# Design review: a minibinder for a MutS-like N-terminal domain

The target is a DNA mismatch repair protein MutS-like N-terminal domain-containing protein from Bacillota.

Target sequence: MSKLLIQYEELKKKNSKKIYIFKVGIFYNILNEDARLVSKEIGLKLTDLSPELIKCGFPLSALEKYTNLLSEHHIEFEVVSNPASSPQNTSYDNIIKEIQGLDLNNTTCKEAFDILYNIQQKIKNIQ

Starting binder, 72 residues: DLDELRDFFAAQIKDPELKEIYLKLFELVQRRAKNNKFSAEEIAFLLNAIFYIAQGGDAEDFVDDYGGAYLN

The predicted pose of the binder on its target:
């Protein structure tokens, strides 16, 4: 079970009457039973991500539009961010130099993501 | 419009050093989109990953929730 799904399930256990809106990348995402409700009520498209995870969502710029719609339909919601980074102790110059030397033109999508992962790990080690 | 999205993304990051790092990553992916080497869906996946990571999300969690189709 994914960490996001675990977080969703724990939040629903605490208060099942709210829907939870997760800030993930360039989208706000709504999951599983919350996604079904929101799709039914305000028409957002459902997407199957895995056998245990469906979602709907909207771009970050559309937050006010969709929270206004949820309020008009009397739907309680809470916007959930992912946890903050580890404690900060930073000098990022070496990471910036590494990024300046990167070339994604000859990588697969998997290789490009692996590069992003490695950069995040380096940022975490500084923090 | 990727330029508009980049500007919106930049406004979300308050730490200037992290902002520089994540904007450079965004621009790398944006440059690849201009060369048509990735599909639009792969570009969206990678940009979503960058935003997730920039906001403190763990990349491992992003893969678990969103990434299976694009990481073959």
């Amino acid at each position: 079970m994914s960490k996001l799904l675990i977080q969703y399930e724990e939040l629903k256990k605490k208060n099942s009457k709210k829907i939870y809106i997760f800030k993930v990348g360039i989208f706000y995402n709504i999951l599983n039973e919350d996604a079904r409700l929101v799709s039914k009520e305000i028409g957002l498209k459902l997407t199957d991500l895995s056998p245990e995870l469906i979602k709907c969502g909207f771009p970050l710029s559309a937050l006010e539009k969709y929270t206004n719609l949820l309020s008009e339909h009397h739907i309680e919601f809470e916007v959930v961010s992912n946890p903050a980074s580890s404690p900060q102790n930073t000098s990022y110059d070496n990471i910036i130099k590494e990024i300046q030397g990167l070339d994604l033109n000859n990588t697969t999508c998997k290789e490009a993501f692996d590069i992003l992962y490695n950069i995040q790990q380096k940022i975490k080690n500084i923090q | 419009d990727l330029d508009e999205l980049r500007d919106f993304f930049a406004a979300q990051i308050k730490d200037p050093e992290l902002k520089e790092i994540y904007l450079k990553l965004f621009e790398l992916v944006q440059r690849r989109a201009k060369n048509n080497k990735f599909s639009a869906e792969e570009i969206a996946f990678l940009l979503n990953a960058i935003f997730y990571i920039a906001q403190g999300g763990d990349a491992e969690d992003f893969v678990d929730d969103y990434g299976g189709a694009y990481l073959n």

All structures here are computed, and every effect on binding is inferred from those models rather than measured.

## Round 1: E20Q

The E20Q variant's predicted affinity for the target is maintained. Position 20, in the binder's second helix, rests against target I96 as either glutamate or glutamine. The two side chains have nearly the same shape, which probably matters more than charge beside an isoleucine. The starting design remains the incumbent.

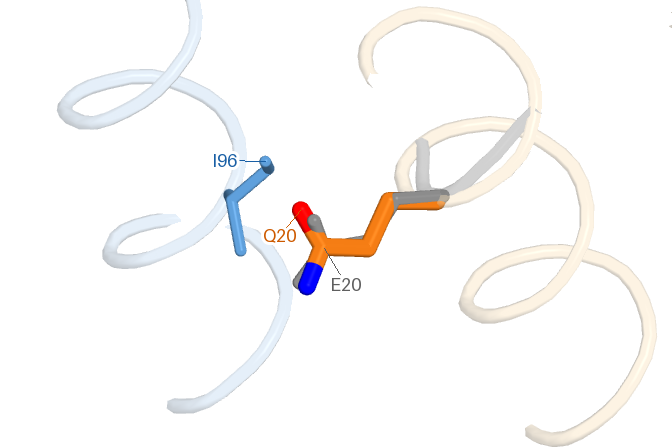
E20Q beside target I96, with the old side chain in gray, the new one in orange and the target's residues in blue. Each close-up shows one of several predicted models, with close polar atoms joined by dashes; the text goes by what most predictions agree on, which may be fewer bonds.

## Round 2: L18N

Binding to the target under L18N is predicted to be impaired. Binder L18, in helix 2, lies against the ring of target Y92, whereas the asparagine variant cannot be placed on the target reliably. A short polar amide is plausibly a poor substitute for a hydrocarbon side chain here, though the uncertain model cannot show what is lost. L18 stays.

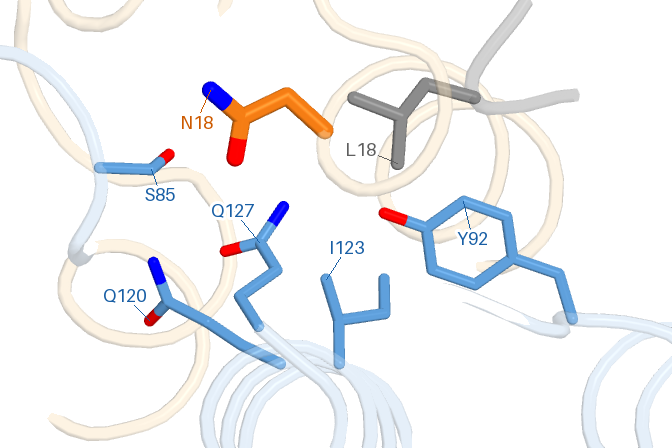
L18N laid onto the earlier design's pose, near target Y92, Q120, I123 and Q127.

## Round 3: R32Q

As for R32Q, the binder ends up binding better in the prediction. In helix 2, R32 hydrogen-bonds to the backbone of target loop residues L104, N105 and T107, while Q32 keeps only a contact with L104. Nearby, binder K37 gains a hydrogen bond to the backbone of target N105, binder N35 loses its bond to that residue, and binder F38 leaves target A112.

Lost hydrogen bonds do not explain a gain. One possibility is that the smaller, neutral glutamine lets the neighboring binder loop settle more comfortably against the target. The R32Q variant becomes the incumbent.

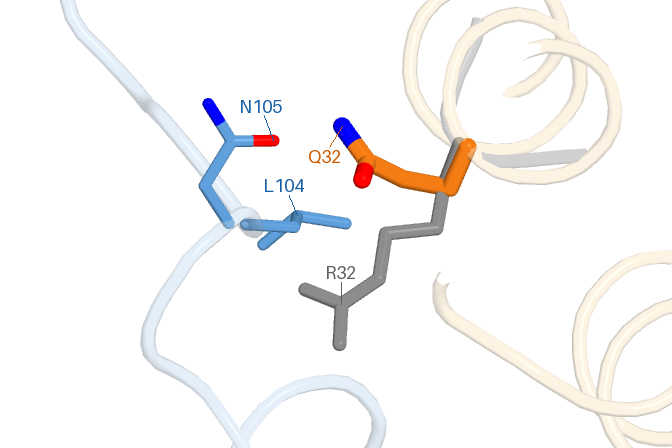
R32Q next to target L104 and N105.

## Round 4: F38V

Judged against the incumbent, F38V confers diminished binding in the model. From the loop between binder helices 2 and 3, F38 spreads across target L104, T107, T108 and C109. Valine only grazes T107, and the binder shifts. Binder Q32 picks up hydrogen bonds, but K37 loses its bond to target N105 and L18 leaves target Y92. Valine appears too short to cover the patch, hydrophobic though it is. F38 is retained.

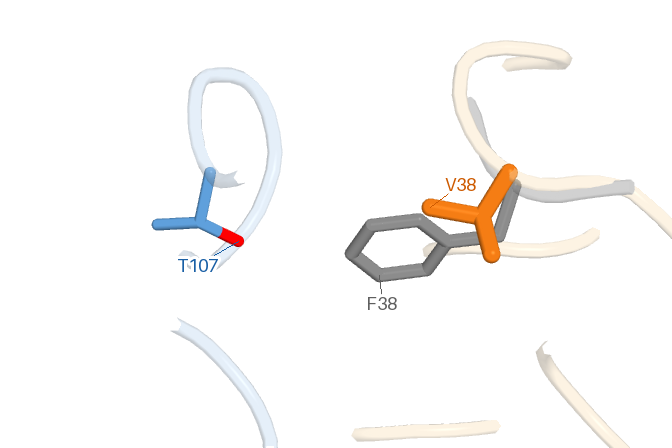
F38V beside target T107.

## Round 5: L46I

When L46I is applied, binding to the target should weaken sharply. Binder L46, in helix 3, nestles among target C109, A112 and F113, and with isoleucine there is no trustworthy placement of the binder. The two residues are isomers, so shape is the likely issue. Isoleucine branches next to the backbone, which may crowd the helix and leave the space at the leucine's tip unfilled. The incumbent keeps L46.

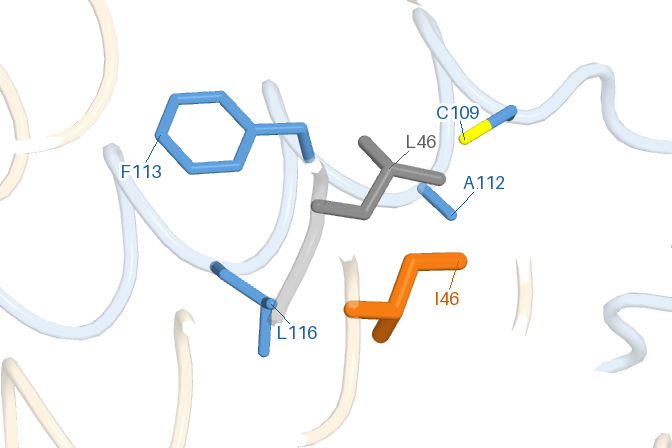
L46I among target C109, A112, F113 and L116.

## Round 6: K14E

The K14E variant's computed affinity is essentially unchanged. Neither lysine nor glutamate at this binder loop position makes a lasting contact with the target. The binder's placement shifts, but the charge reversal brings no evident benefit or cost, and the swap is not kept.

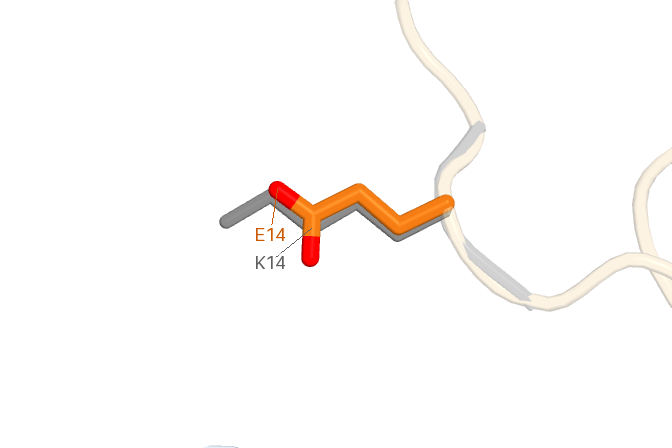
K14E, with no target residue near enough to be drawn.

## Round 7: E17Y, K37Q and A59L

Modelled binding under E17Y, K37Q and A59L together is improved. In binder helix 2, Y17 keeps the glutamate's contact with target Y92 and adds N89. In the binder loop, Q37 hydrogen-bonds to the backbone of target L104, N106 and T107, where lysine bonded to that of N105. In helix 4, L59 retains alanine's contact with target Y117 and its backbone hydrogen bond to Q120, and also reaches F113 and L116. Binder F62 now meets target F113, and F38 regains A112.

Each change makes chemical sense: tyrosine offers a broad ring, an amide can both donate and accept hydrogen bonds along exposed backbone, and leucine covers more nonpolar surface. None can be credited alone, and all three pass into the new incumbent.

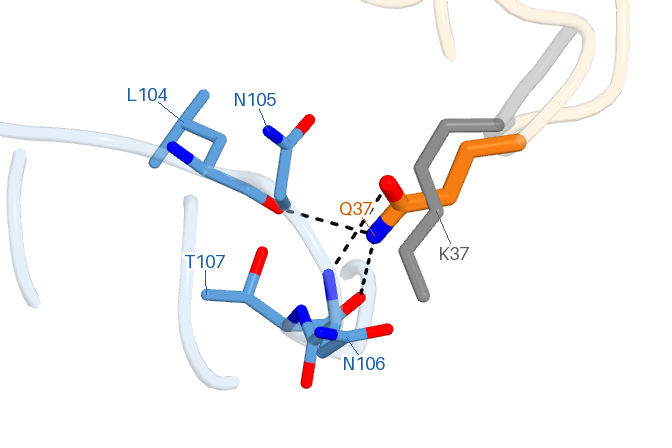
K37Q against target L104, N105, N106 and T107.

## Round 8: K24L

With K24L, the binder is expected to bind about as well as before. In helix 2, K24 lies along target I96 and Q100; leucine keeps both and adds I99. The lysine's hydrocarbon stem may already supply what this spot needs, so the extra contact earns nothing clear. K24 stays.

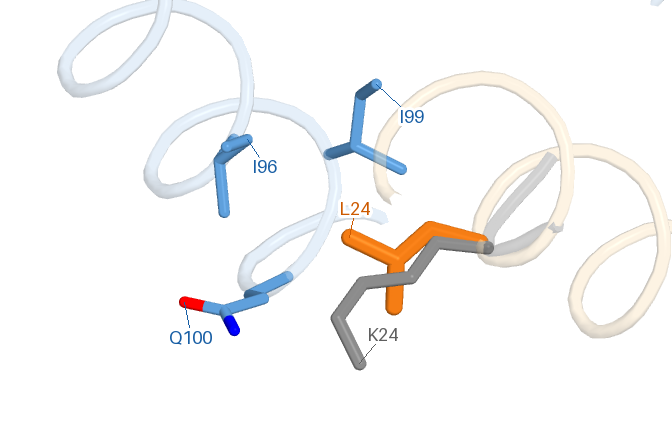
K24L alongside target I96, I99 and Q100.

## Round 9: Y17E, Q32R and F38P

Relative to the incumbent, Y17E, Q32R and F38P confer weaker predicted binding. Binder E17 still touches target Y92, but gives up N89 and puts a negative charge near target D93. R32 bonds to the backbone of target L104 and T107, while binder Q37 loses its bonds to L104 and N106. P38 abandons the phenylalanine's contacts with target T107, T108, C109 and A112.

Rounds 3 and 4 suggest that both the arginine and the missing ring contribute, and charge repulsion may add to the cost, but the shares cannot be separated. None of the swaps is kept.

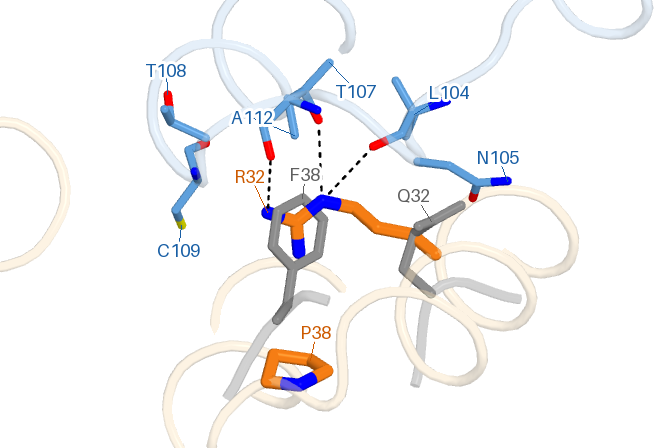
Q32R and F38P near target L104, N105, T107, T108, C109 and A112.

## Round 10: E41D

When E41D is applied, binding should persist much as it was. Position 41, in binder helix 3, has no consistent target partner with either acid. A salt bridge appears elsewhere, between binder E60 and target K124, without a discernible gain. The incumbent is unchanged.

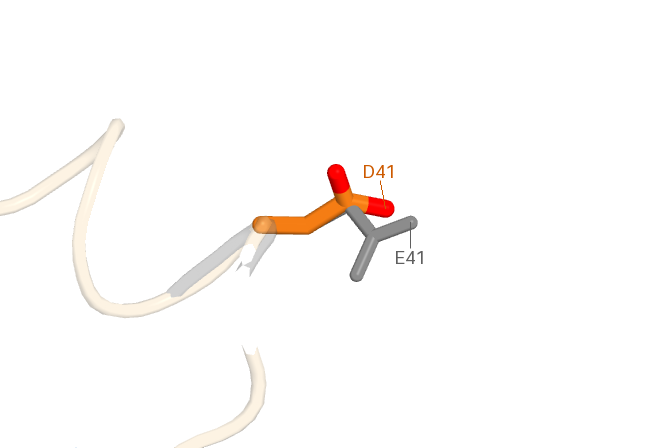
E41D, with no target residue within drawing range.

## Round 11: Q32R, Q37K and L59A

The predicted affinity of the variant with Q32R, Q37K and L59A decreases greatly. Binder R32 touches target L104 and N105 but lacks the glutamine's hydrogen bond to N105, and K37 has none of Q37's hold on the target loop. A59 keeps target Y117 and the backbone bond to Q120 but falls short of F113 and L116, and binder F62 also leaves F113.

These reversions thin out two regions at once, which probably explains the size of the drop. Y17 is still present, so it is evidently not enough to carry the earlier gains. Q32, Q37 and L59 remain.

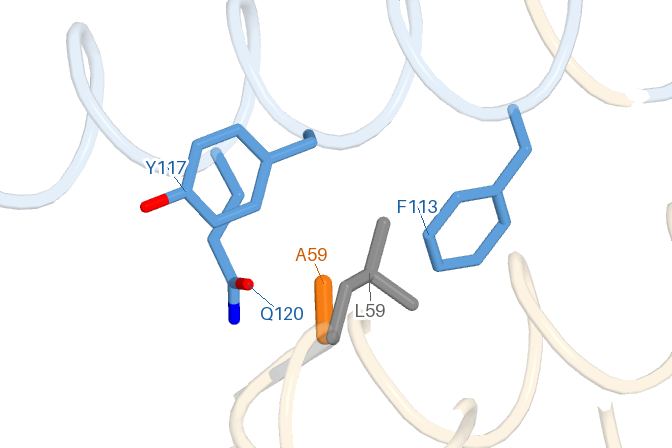
L59A facing target F113, Y117 and Q120.

## Round 12: L25K, E42Q and G57A

Binding under L25K, E42Q and G57A is predicted to be severely impaired. In the incumbent, L25 in helix 2 sits among target I99, L116 and I119, E42 in helix 3 touches target C109, and the loop residue G57 bonds through its backbone to target Q120. The variant yields no dependable arrangement of the complex.

Placing a charged lysine among aliphatic side chains is the most obvious suspect. Alanine could also strain a turn suited to glycine, and no swap is tested alone. All three are discarded.

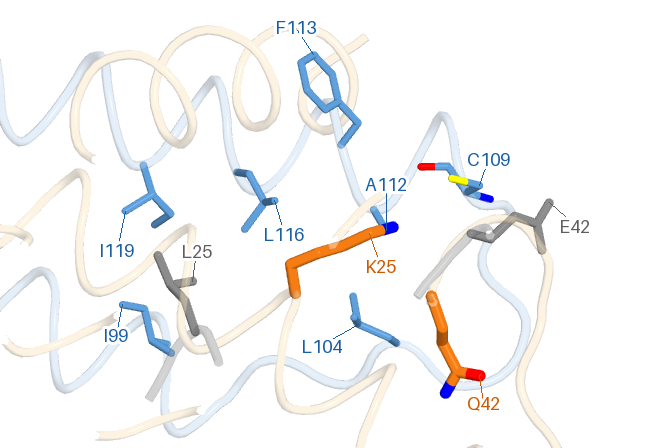
L25K and E42Q laid onto the earlier design's pose, with target I99, L104, C109, A112, F113, L116 and I119.

## Round 13: Y70F

As for Y70F, modelled binding ends up about where it was. In binder helix 4, either ring only brushes target C109 and K110, so the hydroxyl seems to contribute little. Y70 is retained.

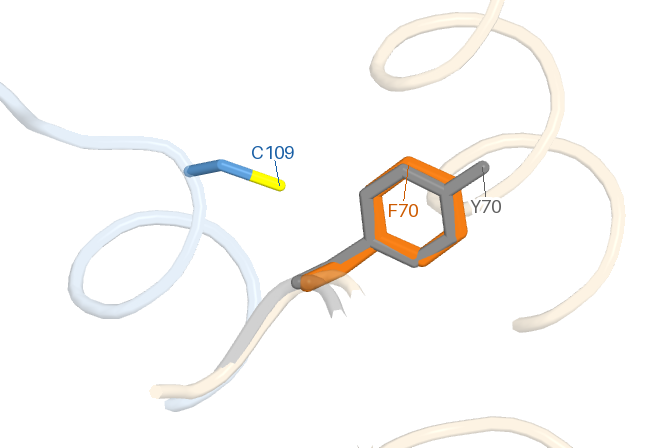
Y70F near target C109.

## Round 14: I21L, Q30E and Q32R

Judged against the incumbent, I21L, Q30E and Q32R confer much poorer predicted binding. All lie in binder helix 2. I21 fits among target Y92, I95, I96, I99 and I123, Q30 has no regular partner, and Q32 contacts target L104 and N105. After the swaps, the binder's position is too uncertain to read contacts from.

Other designs carrying R32 do dock, which casts suspicion on reshaping the closely surrounded I21. That remains an inference, since the arginine and the new acid may also contribute. The incumbent stands.

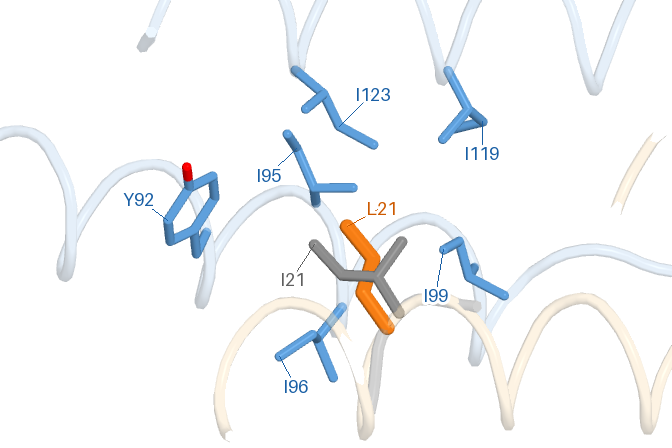
I21L laid onto the earlier design's pose, among target Y92, I95, I96, I99, I119 and I123.

## Round 15: R31Y, D58M and E60D

When R31Y, D58M and E60D are applied, binding should hold roughly steady. Position 31, in binder helix 2, trades a glancing contact with target L102 for one with N105. In the loop before helix 4, M58 replaces the aspartate's salt bridge to target K124 with contacts along Q120 and K124. D60 preserves the glutamate's hydrogen bond to target Y117.

The salt bridge thus seems replaceable, at least in this combination, although small gains and losses could be cancelling. The swaps are not carried forward.

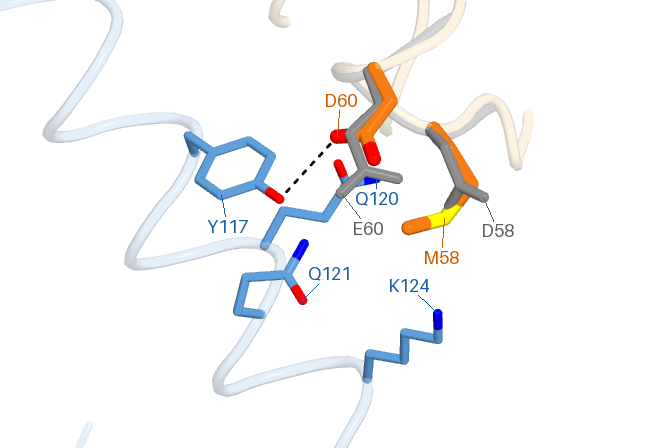
D58M and E60D near target Y117, Q120, Q121 and K124.

## Round 16: D15H

The D15H variant's predicted affinity for the target increases. D15, in the loop leading into binder helix 2, has no stable target contact, whereas histidine lies against target I6 and Y92. Its neighbors join in, with binder P16 reaching target I6 and Y17 reaching target K3, although binder I21 loses Y92.

A largely uncharged ring probably suits this nonpolar and aromatic surface better than a carboxylate, and the interface now extends to the target's N-terminal helix. This variant becomes the incumbent.

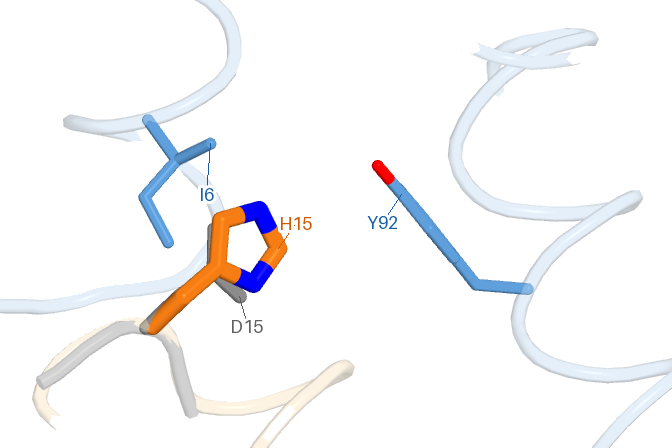
D15H against target I6 and Y92.

## Round 17: I50A

Computed binding under I50A is heavily impaired. Binder I50, in helix 3, presses against target L116, which alanine scarcely reaches. Binder I53 picks up L116, but farther away H15 and P16 lose target I6, and Y22 loses target I123. The missing bulk likely leaves a cavity and alters how the helices sit, which would explain such distant effects. I50 stays.

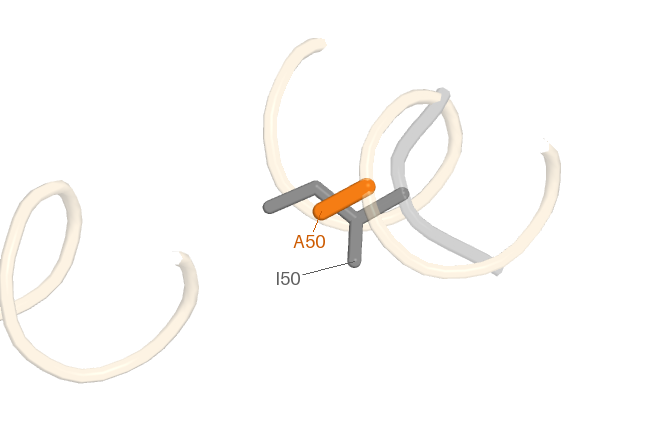
I50A, with no target residue close enough to appear.

## Round 18: K24L

With K24L on the present incumbent, the binder is predicted to bind worse. Locally the picture matches round 8, as leucine keeps target I96 and Q100 and adds I99. This time, however, binder H15 and P16 lose target I6, and Y17 lets go of target K3.

Those contacts arrived only with D15H. Leucine may nudge helix 2 in a way that cost nothing before they existed, a reminder that a neutral swap need not stay neutral as a design changes. K24 is kept.

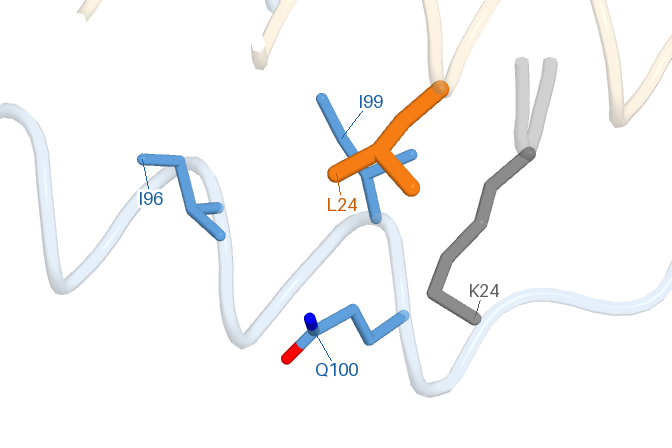
K24L in the H15 design, beside target I96, I99 and Q100.

## The resulting design

The best design is the one from round 16, carrying D15H, E17Y, R32Q, K37Q and A59L. It is predicted to bind far better than the starting binder, and its interface is modelled with confidence.

Final sequence: DLDELRDFFAAQIKHPYLKEIYLKLFELVQRQAKNNQFSAEEIAFLLNAIFYIAQGGDLEDFVDDYGGAYLN

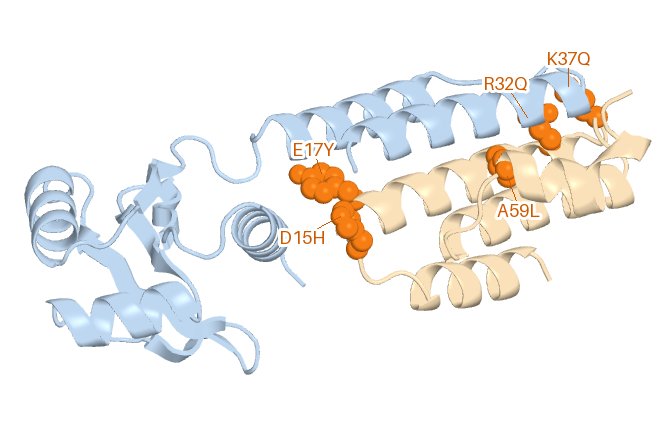
The whole final complex, with the target in pale blue, the binder in pale orange and the side chains that differ from the start as orange spheres.

## What this target wants from a binder

The predictions favor a closely fitted hydrophobic center. Binder I21 and L25 cover the target's aliphatic surface around I95, I96, I99, I119 and I123, while L46, I50 and L59 cover A112, F113 and L116. Single swaps support leucine at 18 and 46, isoleucine at 50 and a large ring at 38, over target T107 to A112. The case for I21, L25 and L59 rests on contacts and combined swaps.

At the target loop from L104 to T107, the models prefer neutral amides: glutamine at binder position 32 and, less certainly, at 37, where it bonds to exposed backbone. Near target K3, I6 and Y92, they favor rings, with histidine at 15 and probably tyrosine at 17. Binder positions 14, 20, 41 and 70 tolerate the swaps tried but gain nothing clear.

The predictions argue against shrinking the side chains at 38 or 50, making 18 or 25 polar, restoring arginine at 32, or treating leucine and isoleucine as interchangeable in the center. They also favor keeping lysine at 24, where leucine adds a local contact but costs the design its reach to the target's N-terminal helix.